# Shaping a minibinder against a DUF4157 domain

The binder covers a surface built from a helical patch rich in aromatic side chains, an exposed strand and the loops around them. This surface belongs to a DUF4157 domain-containing protein from Pseudomonadota, and the 65-residue minibinder meets it with two helices and a tail.

Target sequence: MELLIDALLDWIGKNSNYTIENIPHPIVRQLSPHELTREYYGNVAHLMPDDGVDERINALFAQTDGPNGTIYIIAAEHVEGAAEFDHPTDNPLFREILLHELVHHVQWQTGVSANWDCLALGEPEAYQLGGRYLKQTGTTDPLPNRNFWARIYARC

Starting binder: MKKLSPEEVEEVVDLSVEEFIKMGVDFSKMSSEEAEKMVGDLAQEVVAIIEIERERAEQNPPIIQ

Every structure and every effect on binding here comes from a computational prediction rather than a measurement. Each mutant is made from the best design so far, the incumbent, and compared with it. Residues belong to the binder unless identified as the target's.

## The end of the second helix

What does leucine in place of Glu55 do? Computed binding stays about level, and the starting design remains the incumbent. Either side chain rests against target Leu47, so this contact seems indifferent to charge.

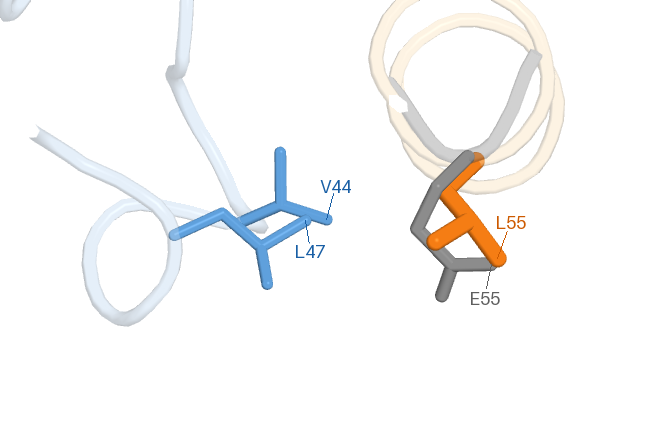
Leucine (orange) in place of Glu55 (gray), with target Val44 and Leu47 in blue. Throughout, dashed lines are the polar contacts of just the one model drawn; some don't hold up in repeat predictions, and the text doesn't count them.

How does threonine in place of Gln59 fare? It ranks about the same and is not kept. The shorter side chain loses touch with target Val44, but the backbone hydrogen bond to target Asn43 survives and may be the more useful contact.

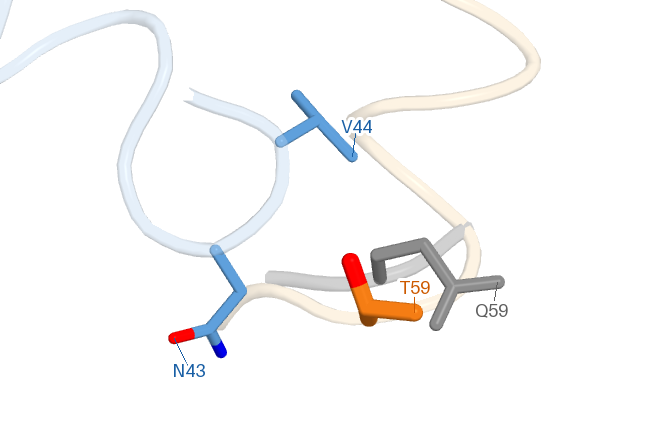
Threonine in place of Gln59, beside target Asn43 and Val44.

## The tail and the helical faces

What follows from histidine in place of Gln65? The mutant is predicted to bind worse. The ring leaves target Tyr40 for target Leu60 and Tyr153, and one backbone hydrogen bond moves from target His104 to target Glu123.

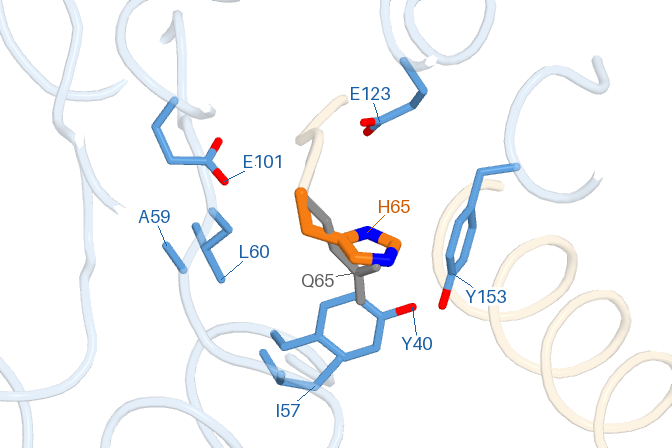
Histidine in place of Gln65, with target Tyr40, Leu60, Glu123 and Tyr153.

And asparagine in place of Gln65? Computed binding goes down, so glutamine stays. The backbone bonds to target His100 and His104 persist, but the shorter amide trades target Tyr40 for target Leu60. Both replacements lose the tyrosine contact, suggesting that glutamine's reach matters.

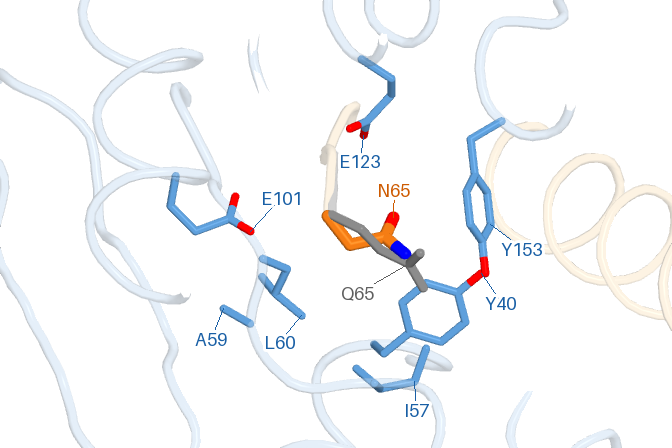
Asparagine in place of Gln65, with target Tyr40 and Leu60.

What happens with alanine in place of Asn60? It ranks lower. Asparagine hydrogen-bonds to the backbone of target Tyr41 and Asn43 and lies against target Gly42. A methyl group cannot make those bonds, and alanine finds no lasting contact, which probably explains the drop.

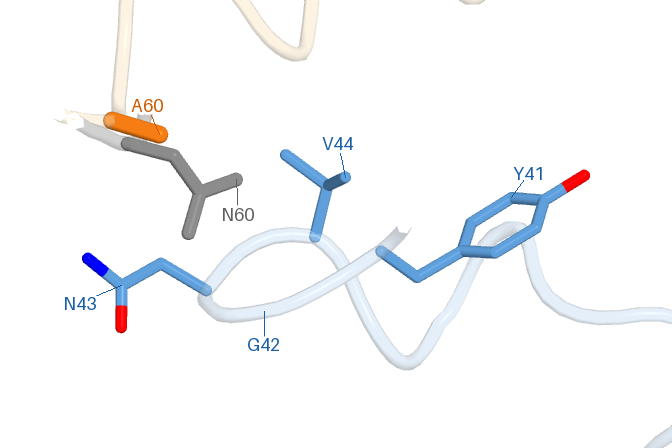
Alanine in place of Asn60, beside target Tyr41, Gly42 and Asn43.

What about leucine in place of Ile50 together with glycine in place of Pro62? This mutant is predicted to bind far better and becomes the incumbent. Leucine keeps the contact with target Ile152 and also reaches target Tyr153 and Arg155. Where proline only grazed target Leu119, glycine forms a main-chain hydrogen bond with target Gln63, perhaps helped by its flexibility and free backbone NH. Neither swap is tested alone, so the credit cannot be divided.

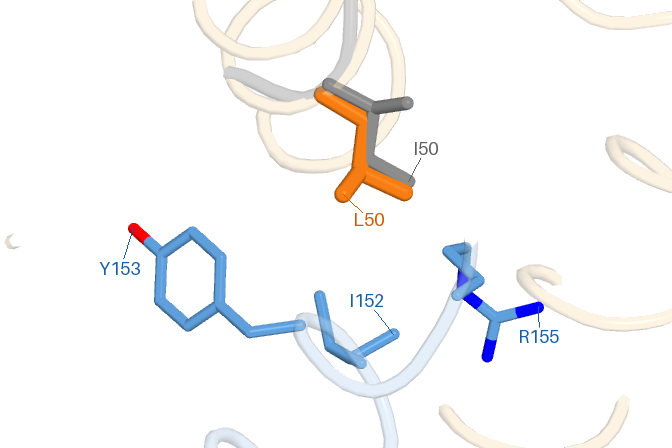
Leucine in place of Ile50, with target Ile152, Tyr153 and Arg155.

How does asparagine in place of Glu19 compare? Computed binding goes up, and the swap is carried forward. Glutamate simply leans on target Asn145 and Phe148. Asparagine keeps the aromatic contact and hydrogen-bonds to target Asn145, so a short, neutral amide appears to fit better.

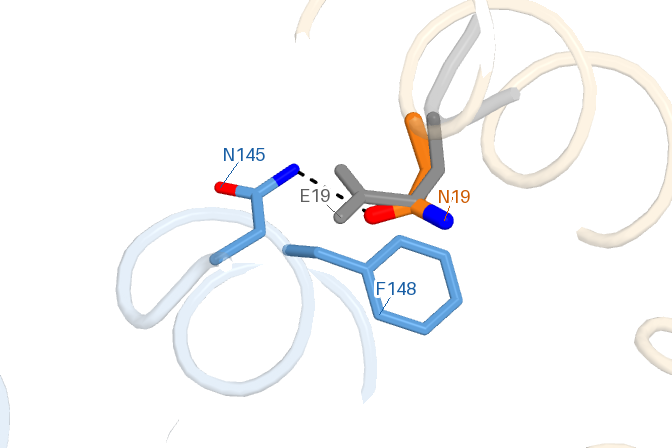
Asparagine in place of Glu19, with target Asn145 and Phe148.

What does threonine in place of Asn60 do? The mutant ranks far lower, and the binder shifts on the target. Threonine abandons target Tyr41 and Asn43, bonding instead to the backbone of target Phe61 and touching target His104 and Leu119. The backbone bonds from Gln59 and Gly62 to the target also vanish. Taken with the alanine result, this suggests that Asn60 anchors the start of the tail.

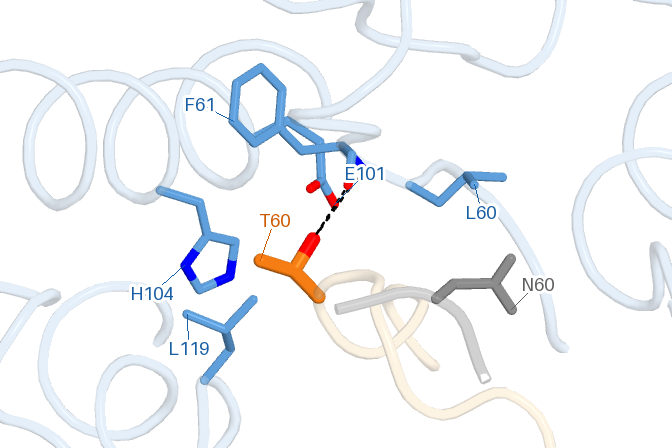
Threonine in place of Asn60, with the old binder laid onto the new pose near target Phe61, His104 and Leu119.

What comes of leucine in place of Ser16 with tyrosine in place of Ile64? Computed binding falls sharply. Leucine settles against target Phe148, which serine hardly reached, while Leu42 and Val46 lose that ring and Asn19 loses its hydrogen bond. Tyrosine gives up target Ala120 and Glu123, reaches target Trp108 and hydrogen-bonds to target Gln63 and Ser113. Either larger side chain could be disturbing the fit.

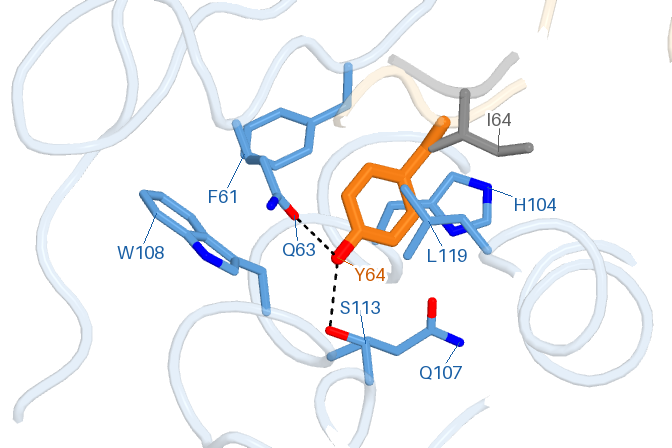
Tyrosine in place of Ile64, with target Phe61, Gln63, Trp108 and Ser113.

What if tyrosine in place of Ile64 is paired with glutamate in place of Arg56? This mutant is also predicted to bind far more weakly. Tyrosine makes the same contacts as before. Glutamate keeps target Tyr40 but loses target Val44, and nearby Glu53 loses its hydrogen bond to target Tyr40. Tyr64 is the common suspect, although neither mutant isolates it.

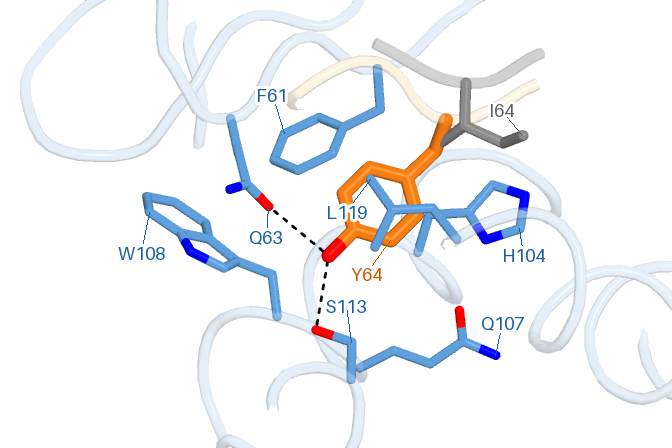
Tyrosine in place of Ile64, with target Phe61, His104, Trp108 and Leu119.

## The amino-terminal region

What is the effect of glutamate in place of Lys3 with glutamine in place of Glu10? The ranking hardly moves, and the incumbent stays. Neither position holds a steady contact with the target before or after, which probably makes their charges unimportant here.

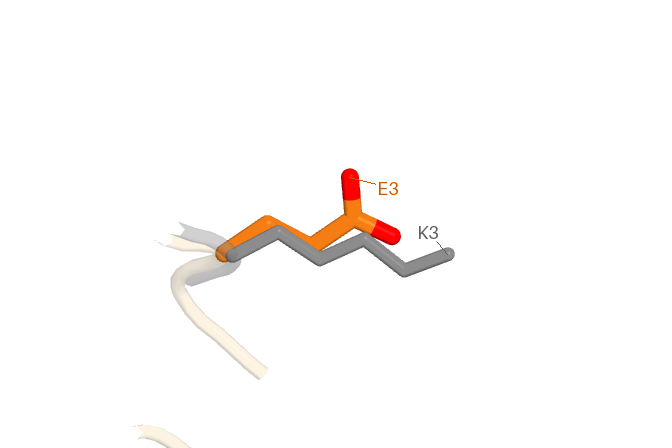
Glutamate in place of Lys3, with no target residue near enough to draw.

How about aspartate in place of Glu18? Computed binding is essentially unchanged, so glutamate remains. Both acids form a salt bridge with target Arg151, whose flexible side chain can presumably accommodate either length.

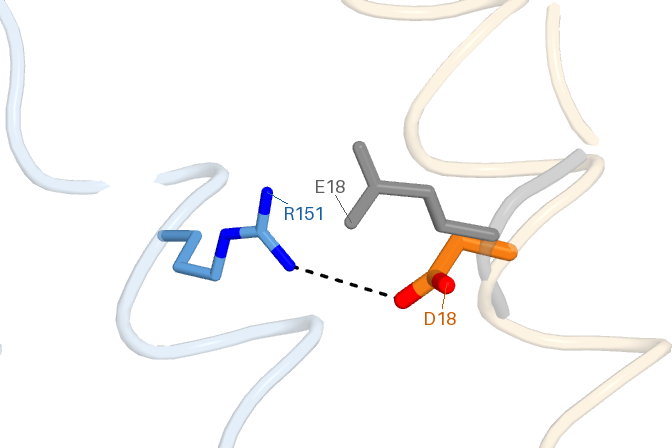
Aspartate in place of Glu18, with target Arg151.

## The helix edges and the target's strand

What does phenylalanine in place of Arg56 do? It ranks alongside the incumbent and is not adopted. The ring keeps arginine's contact with target Tyr40 but not with target Val44. Neither the positive charge nor the valine contact therefore seems essential.

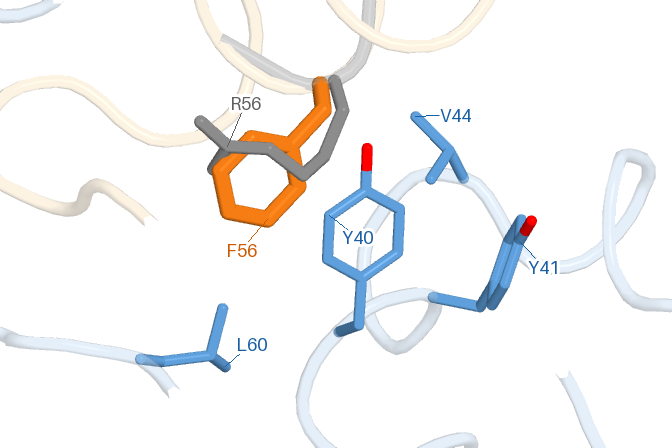
Phenylalanine in place of Arg56, with target Tyr40, Tyr41 and Val44.

What results from glutamate in place of Lys22 plus phenylalanine in place of Ile64? The pair is predicted to bind about as well as the incumbent, which stays. Lysine only brushed target Asn145, whereas glutamate hydrogen-bonds to it and forms a salt bridge with target Arg151. Phenylalanine keeps the main-chain bond to target Phe61 and adds packing there, but loses target Ala120 and Glu123.

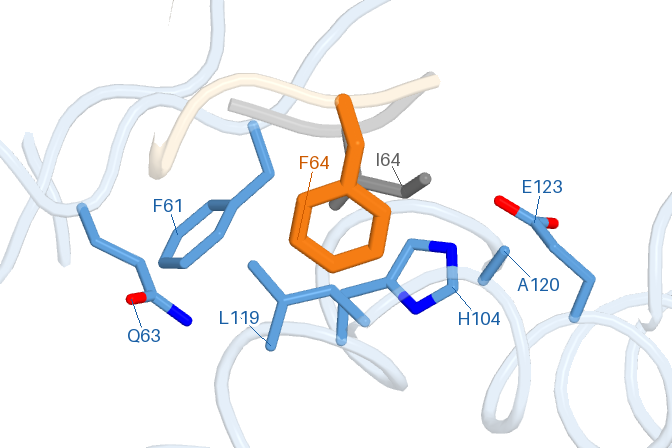
Phenylalanine in place of Ile64, with target Phe61, His104, Ala120 and Glu123.

And glutamate in place of Lys22 alone? The swap is predicted to strengthen binding, making this mutant the incumbent. The hydrogen bond to target Asn145 returns, and Met23 again touches that residue. No salt bridge appears this time, so the gain may reflect these contacts or the removal of a positive charge near target Arg151. By comparison, Phe64 seems to have cancelled the benefit in the paired mutant.

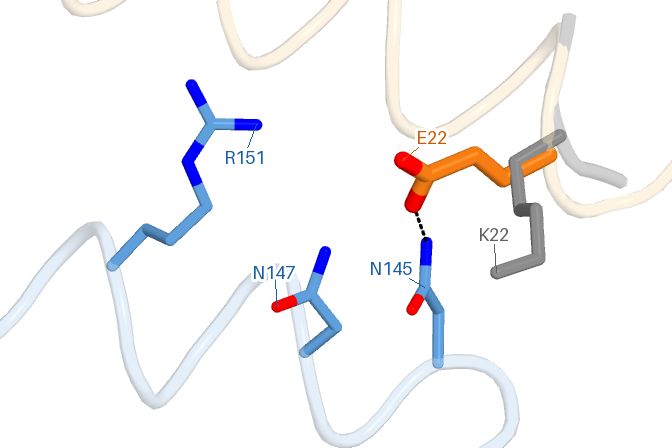
Glutamate in place of Lys22, with target Asn145, Asn147 and Arg151.

How does valine in place of Ile64 fare? Computed binding holds about steady, and isoleucine stays. Valine preserves the main-chain bond to target Phe61 and the packing against target His104 and Leu119. It too loses target Ala120 and Glu123, so any cost of the aromatic swaps more likely comes from bulk than from those missing contacts.

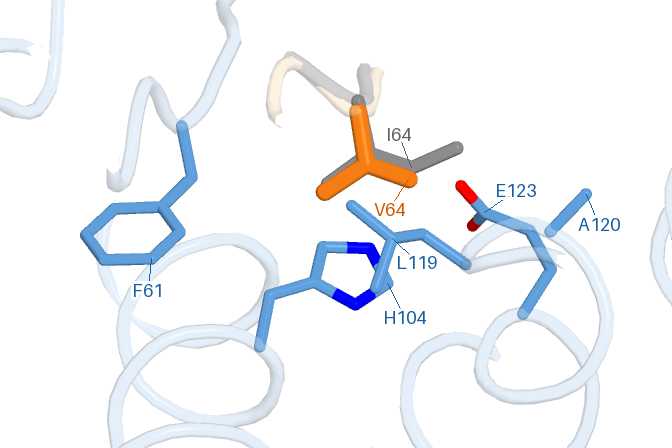
Valine in place of Ile64, with target Phe61, His104 and Leu119.

What does tyrosine in place of Ile63 bring? It ranks about level and is not kept. Tyrosine still covers target Leu60 and Ala62 and adds hydrogen bonds to target Glu39 and Asp65, while Asn60 loses one bond to target Asn43. The contacts alone do not explain why the additions yield no gain.

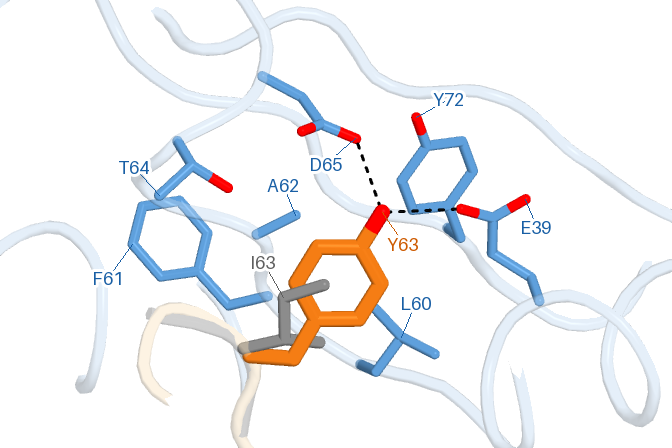
Tyrosine in place of Ile63, with target Glu39, Leu60, Ala62 and Asp65.

## The whole interface

The best design carries asparagine in place of Glu19, glutamate in place of Lys22, leucine in place of Ile50 and glycine in place of Pro62. It ranks far higher than the start, and its interface is predicted with confidence.

Final binder: MKKLSPEEVEEVVDLSVENFIEMGVDFSKMSSEEAEKMVGDLAQEVVAILEIERERAEQNPGIIQ

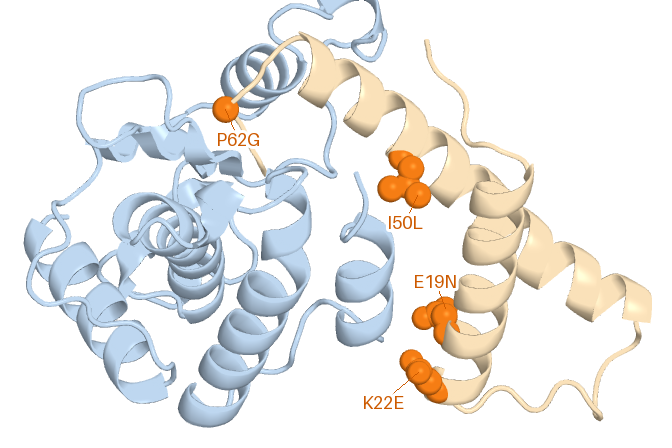
The final complex, with the target pale blue, the binder pale orange and the side chains that differ from the start as orange spheres.

The predictions favor a binder that covers target Phe148, Trp149 and Ile152 with aliphatic side chains, here Leu15, Leu42, Val46, Ile49 and Leu50. Leucine at 50 is favored jointly with glycine at 62. Beside that patch, a short amide at 19 and an acid at 22 supply hydrogen bonds to target Asn145, and either acid at 18 pairs with target Arg151.

In the tail, the predictions favor asparagine at 60 to hold the target's backbone and glutamine at 65 to reach target Tyr40. Position 64 takes a branched aliphatic residue whose main chain pairs with target Phe61. Positions 55, 56, 59 and 63 each tolerate at least one quite different side chain. The changes to avoid are replacing Asn60 or Gln65 and, less certainly, putting an aromatic ring at 64, especially tyrosine.